A binder for this site on a bacterial CoA-binding protein had to deal with two kinds of surface side by side. One of the target's helices carried a row of acidic side chains, which are costly to shield from water without a polar partner. Next to them lay a largely nonpolar patch of glycine, alanine, proline and branched residues, with few groups to hydrogen bond to. All structures and outcomes here were computed by a structure prediction model, and none was confirmed by experiment.

The target sequence was: MNDACDISQRPEKPEGNPSPEEIRGILENCRTVAVVGLSNKPNRDSYRVALYLADHGYKVIPVNPALEEKGWEGIKAYNTIAQVPGEVDIIDLFRRADSIGELAADILAKKPRVVWLQLGIVNNPVAAILRKAGITVVQDKCIKIEHNALIGG

The starting design, a helical minibinder of 92 residues, was: SEEIESLSIEQLKRQLRMLIKAYRQLKRRLREAKENGEDYEQIKELMREFLEEFRYYLRVYMEKRRRRRRSGGGEGEEEDEELDEEVEEFLQ

Co-folded model of the target and the binder:
Amino acid sequence: MNDACDISQRPEKPEGNPSPEEIRGILENCRTVAVVGLSNKPNRDSYRVALYLADHGYKVIPVNPALEEKGWEGIKAYNTIAQVPGEVDIIDLFRRADSIGELAADILAKKPRVVWLQLGIVNNPVAAILRKAGITVVQDKCIKIEHNALIGG
Amino acid sequence: SEEIESLSIEQLKRQLRMLIKAYRQLKRRLREAKENGEDYEQIKELMREFLEEFRYYLRVYMEKRRRRRRSGGGEGEEEDEELDEEVEEFLQ
């Protein structure tokens, strides 16, 4: 009985995540990653993850109005997902869970293969809607940690 | 689905609020698209999908809340009443 409140006090449980084998396939077959919420501060997780991705052969497309004309690491940044030219394999989200729904229309119009919600970010209703549209959704995982574990450093 | 039904009352409350926020944002985007003469049918379809998810989550939440009241675990009734008002306003 006393252990029942462990469930009520826990963070959101991500539903419907792909298996490790499916995640490995994503990481092996995707190349272009739009990193939404990418910070220009080197000590932030979004910066470190984006740098890791760039160092491991991914094309990083920064998406954050805070980057303005300065861009990120010499790469042009865009203010919105809609402004990113061309196709995107993965939209990698460093955004608050309660703001993910705001992006749904832009995500659906962009038609990425994958939407990736970083560690600590869960929005099960939006994930379900995106999955119905044929998009693979990963929640509550760090793409850098998964790449290191499943692909190797 | 069964995974949604395993969520706690507190998790369901948070999901309901996120759904309401997302739906309101889409409603604003729909208005803007209409004003600009843009194609808005995809936004309308997305809004319908969010409403379907909202109704499902609400049903599960209300059932779990009903079970909690019957078992005498009424702590949180003030927050439940606040959500009830928000839900009523949203459904109008």

The binder's second helix ran along the acidic row, with K21 and R29 forming salt bridges to the target's D98 and D106. Its third helix laid L46, F50, E53 and Y57 over the nonpolar patch. Each new design was made from the current lead and compared with it.

G76I, in a binder loop, left predicted affinity about the same. The glycine had no lasting contact with the target, and the model could not place the isoleucine variant with confidence, so there was no sign of a new contact. The starting design remained the current lead.

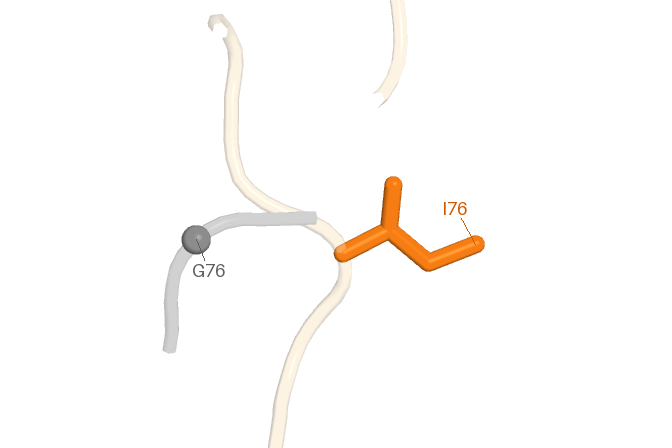
G76I, overlaid on the earlier pose, with no target residue near enough to draw; close-ups show the old side chain in gray, the new one in orange and target residues in blue. These views use one predicted model apiece and draw its polar contacts as dashes; the text goes by what most predictions agree on, which may be fewer bonds.

E53K, in the third helix, also scored level with the current lead and was not kept. The glutamate had rested against the target's I129, while the lysine variant had no reliable pose. Reversing the charge still left a charged group beside a hydrocarbon side chain, which may be why nothing was gained.

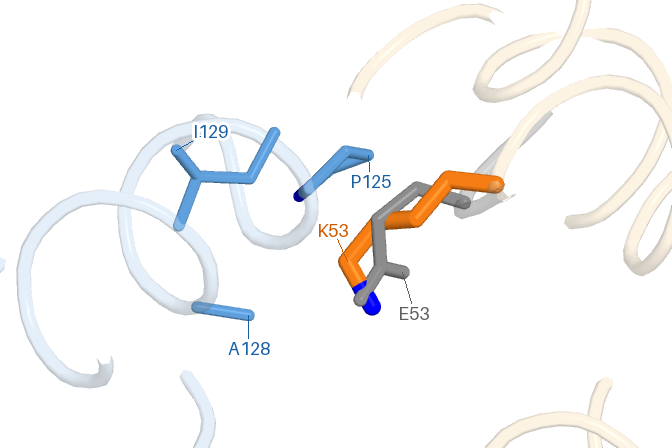
E53K with the target's P125, A128 and I129.

E53M was predicted to bind better and became the current lead. Methionine kept the contact with the target's I129 and reached its P125 as well. Taken with the lysine result, this suggested that the spot suited a flexible, nonpolar side chain more than either charge. The gain came even though the binder's K21 now lay near a like charge, the target's R96.

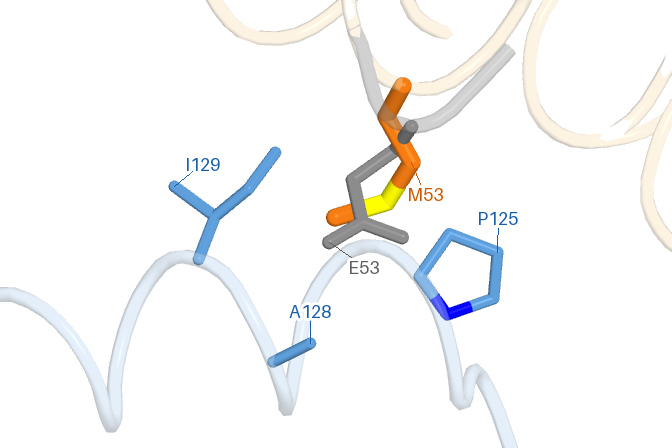
E53M with the target's P125, A128 and I129.

With L83F, in the fourth helix, predicted affinity increased, and the replacement was carried forward. Neither leucine nor phenylalanine made steady contact with the target. A hydrogen bond appeared elsewhere, between the binder's Q25 and the target's E102, but the contacts did not explain how so distant a change helped.

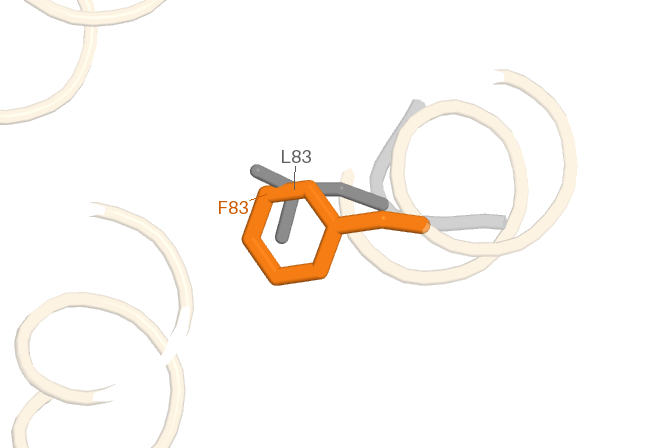
L83F, with no target residue close enough to be drawn.

The design combining M18A and Q42E was expected to be a much weaker binder and was dropped. M18 had packed against the target's A97, D98 and N123, whereas Q42 had only grazed its A105, L108 and A109. The variant could not be docked with confidence. Alanine would lack the reach of methionine, and glutamate would add a charge beside nonpolar residues, but the two effects could not be separated.

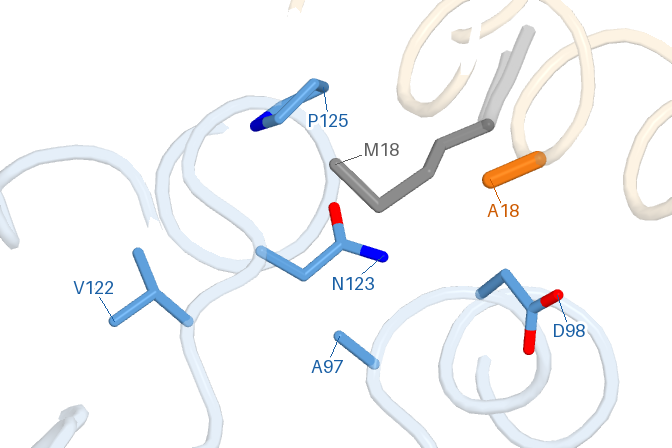
M18A with the target's A97, D98, V122, N123 and P125.

L26K, in the second helix, scored far below the current lead and was discarded. Leucine had lightly touched the target's G101 and A105, and with lysine the model found no dependable arrangement. Although acidic residues were nearby, a full positive charge may have been hard to accommodate against such small, nonpolar neighbors.

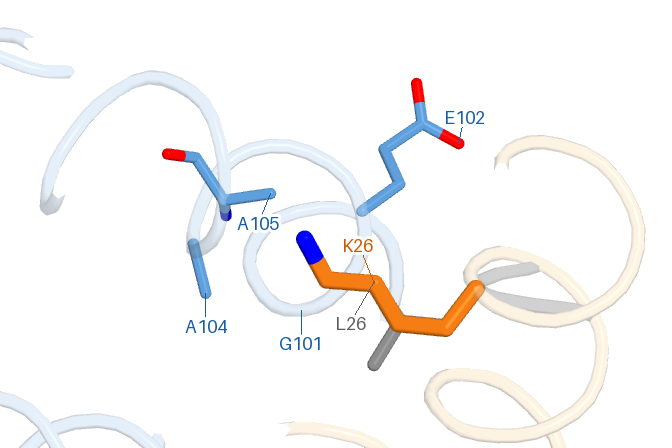
L26K, overlaid on the earlier pose, with the target's G101, E102, A104 and A105.

L19D made the design much less likely to bind, by the model, and was also set aside. Leucine had packed on the target's P125, and the aspartate variant had no well-defined pose. A short carboxylate probably could not replace that hydrophobic contact, since a proline ring offers nothing to make up for lost hydration.

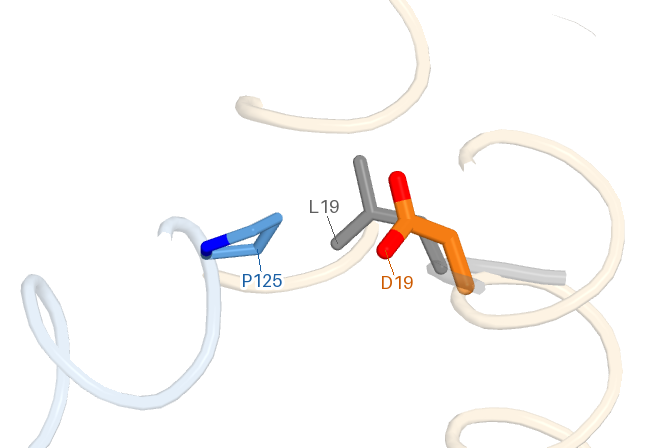
L19D with the target's P125.

L26H was expected to give a stronger binder and became the current lead. Where leucine had only brushed the surface, histidine packed on the target's E102 and hydrogen bonded to the backbone of its A105. Elsewhere, the binder's E49 gained packing and a salt bridge with the target's K132, while F50 lost its contact with the target's V126. Histidine is compact, usually neutral and able to hydrogen bond, which may explain why it suited a position where lysine did not.

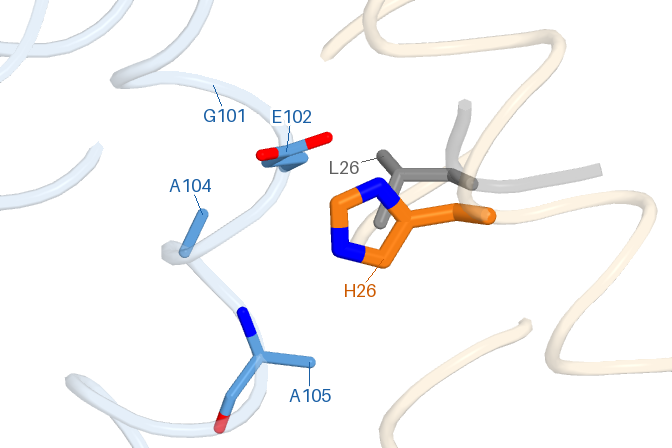
L26H with the target's G101, E102, A104 and A105.

L19V together with F50N was predicted to bind far worse, and the pair was not kept. L19 had lain on the target's P125, and F50 on its G101, A104 and I129. The binder now adopted a different pose, with V19 against the target's I145 and N50 hydrogen bonded to its N148. Shrinking one hydrophobic side chain and making another polar plausibly undermined the original fit, though neither replacement could be blamed alone.

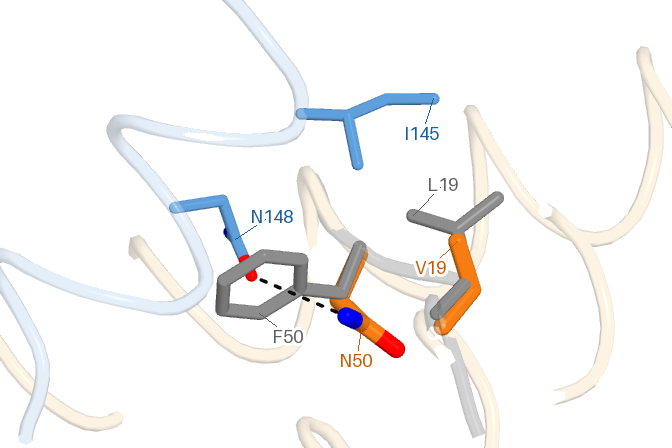
F50N and L19V, with the old binder laid onto the new pose, beside the target's I145 and N148.

Predicted affinity decreased with R14V, so arginine was retained. In the current lead it only skimmed the target's R10, and valine made no steady contact at all. That small loss hardly explained the result. However, R14 had formed a salt bridge with the target's E12 in the starting design, so its length and charge may have been useful near this loop.

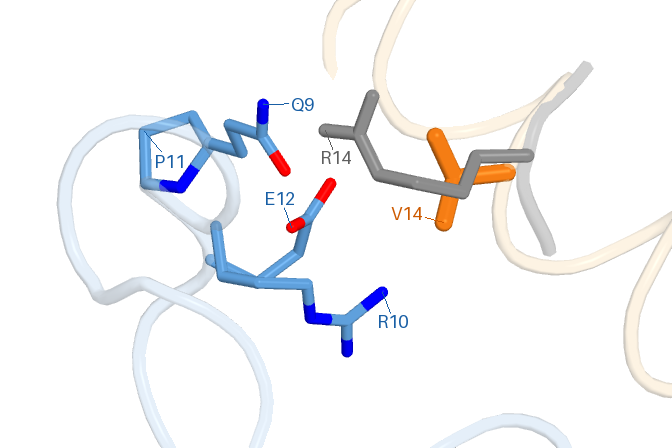
R14V with the target's Q9, R10, P11 and E12.

The pair E3I and R14Y scored far below the current lead and was dropped. E3 had packed against the target's E15 despite their like charges, and R14 had been in slight contact with the target's R10. No trustworthy pose emerged for the variant. Removing the apparent repulsion did not rescue this design, and although the result fitted a preference for arginine at position 14, either replacement could have contributed.

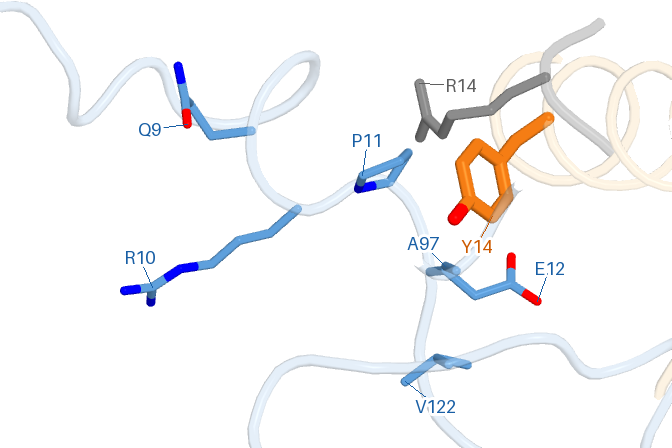
R14Y with the target's Q9, R10, P11, E12, A97 and V122.

Q25Y made the design more likely to bind, by the model, and it became the current lead. Tyrosine packed on the target's E102, as glutamine had. Around it, the binder's K21 gained a hydrogen bond to the target's S99 and a salt bridge to its E102, and M53 regained contact with the target's I129. The benefit may therefore have come from how the neighboring residues settled more than from the ring itself.

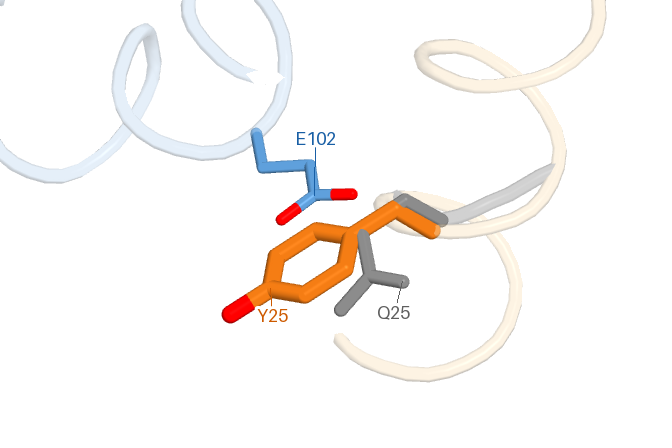
Q25Y with the target's E102.

A22G combined with I43L was predicted to bind better, and both were carried forward. Alanine had packed on the target's G101, which glycine only just reached. Leucine, like isoleucine, made glancing contact with the target's A105, and the binder's F50 picked up packing on the target's A104. Losing a methyl group may have let the helices sit closer, and leucine generally suits a helix better than isoleucine, but neither replacement was tested alone.

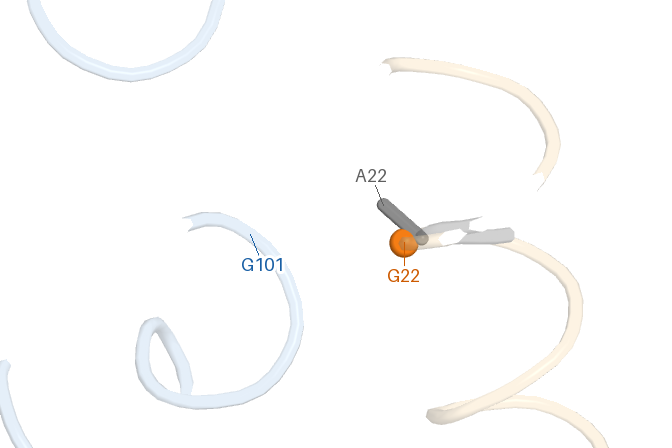
A22G with the target's G101.

S6A, in the first helix, made no appreciable difference to predicted affinity and was not adopted. Neither side chain had a steady partner on the target, so removing the hydroxyl had little to act on.

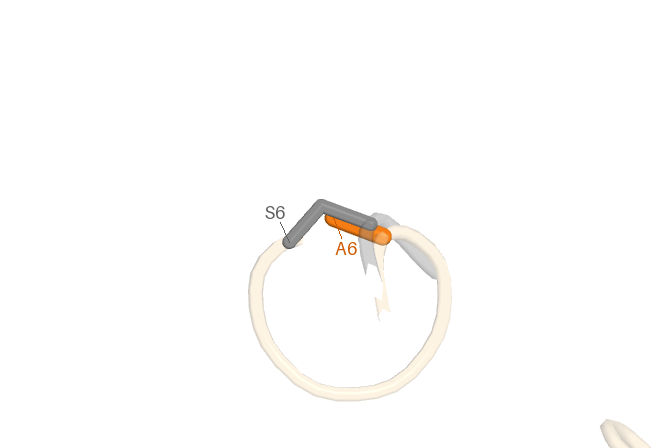
S6A, with no target residue close enough to be drawn.

S8T likewise scored about even with the current lead, which stayed in place. This loop position made no lasting contact as serine or as threonine, a similar side chain with an extra methyl group.

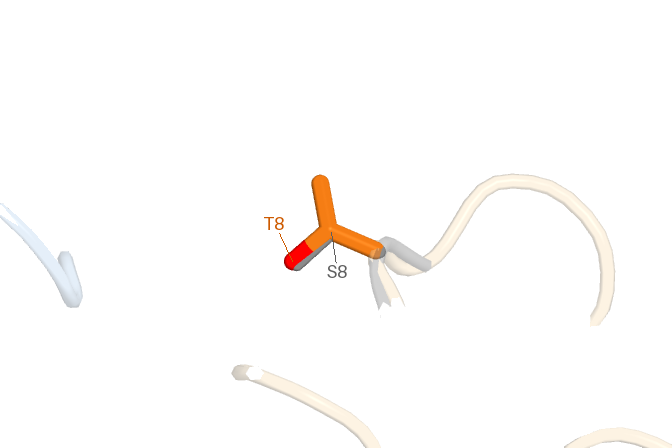
S8T, with no target residue close enough to be drawn.

Q42K was predicted to bind about as well as the current lead and was not taken up. Glutamine had grazed the target's A105, L108 and A109, whereas lysine lay near the like charge of its K111. Flexible side chains at the edge of an interface can often keep their charges apart in water, which may be why this cost so little.

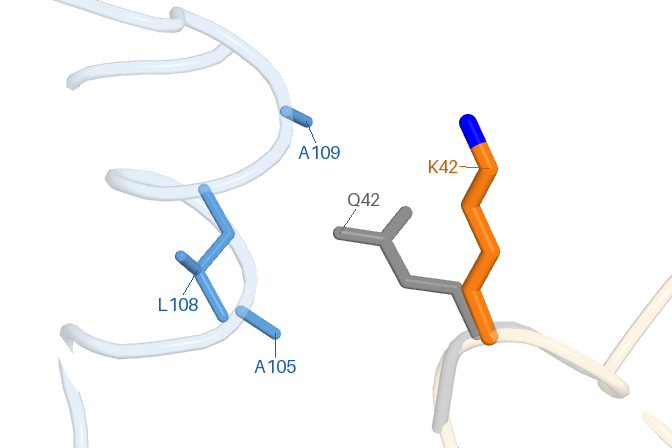
Q42K with the target's A105, L108 and A109.

With Y25S, predicted affinity was essentially unchanged, and tyrosine stayed. Serine still packed on the target's E102, and the binder's Q11 gained contact with the target's E12. An aromatic ring was thus apparently not required at position 25, at least in this background.

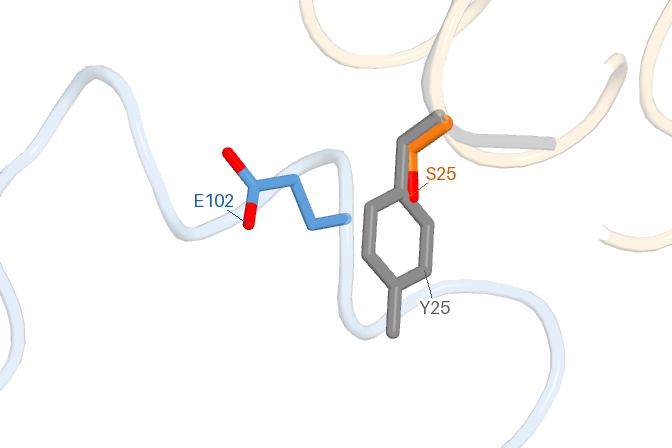
Y25S with the target's E102.

L43F was expected to be a far weaker binder and was rejected. Phenylalanine packed on the target's A105, which leucine had only grazed, and the binder's Q11 again touched the target's E12. However, H26 lost its packing on the target's E102 and A105, and R29 lost its salt bridge to the target's D106. The bulky ring probably wedged the second helix away, gaining a local contact at the expense of more useful ones.

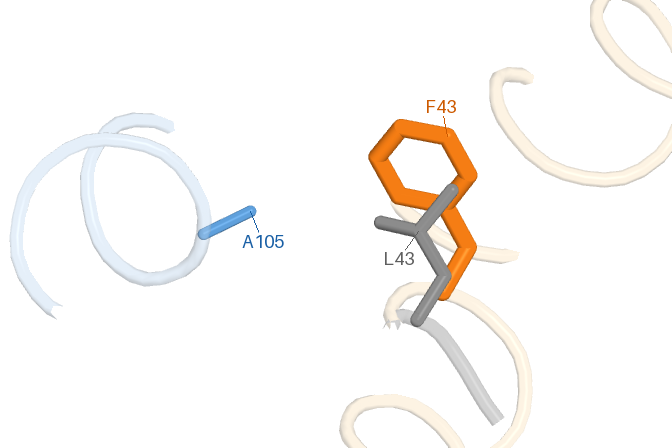
L43F with the target's A105.

The best design overall carried A22G, Q25Y, L26H, I43L, E53M and L83F. It was predicted to bind far better than the starting design, and the model was confident of its interface. In this complex, the binder's H26 hydrogen bonded to the backbone of the target's G101, and R14 again formed a salt bridge with the target's E12.

Its sequence was: SEEIESLSIEQLKRQLRMLIKGYRYHKRRLREAKENGEDYEQLKELMREFLEMFRYYLRVYMEKRRRRRRSGGGEGEEEDEEFDEEVEEFLQ

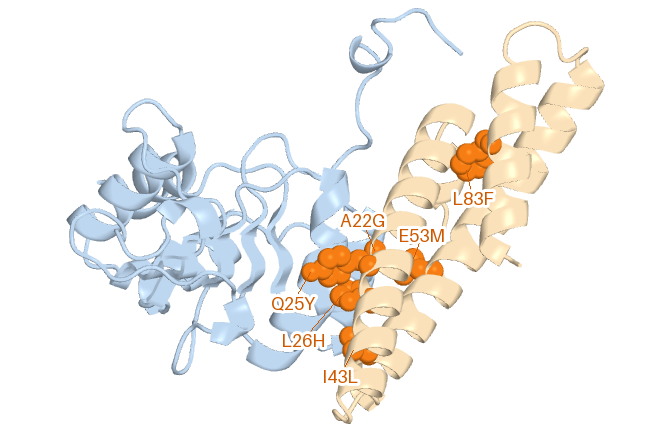
The whole final complex, with the target in pale blue, the binder in pale orange and the side chains that differ from the start as orange spheres.

Overall, the predictions favored a binder that matched each kind of surface separately. The target's nonpolar patch was best covered by hydrophobic side chains: L19, M53 and Y57 on its P125, F50 and M53 on its I129, and L46 and F50 around its A104. The binder's M18 lay over the target's A97, D98 and N123. Around this core, the binder's R14, K21 and R29 met the target's E12, D98, E102 and D106, while E49 paired with the target's K132. Of these contacts, those of L46, Y57, K21, R29 and E49 were seen in the models but never tested by replacement.

Near the target's G101 and A105, the predictions favored a close fit, with histidine at binder position 26 and, as a pair, glycine at 22 and leucine at 43. Position 25 accepted either tyrosine or serine, and phenylalanine at 83 was favored for reasons that remained unclear. The changes to avoid, by the model, were aspartate at 19, lysine at 26, valine in place of R14 and a bulky ring at 43. Designs that trimmed M18 or made F50 polar were also predicted to bind far worse, though each carried a second replacement.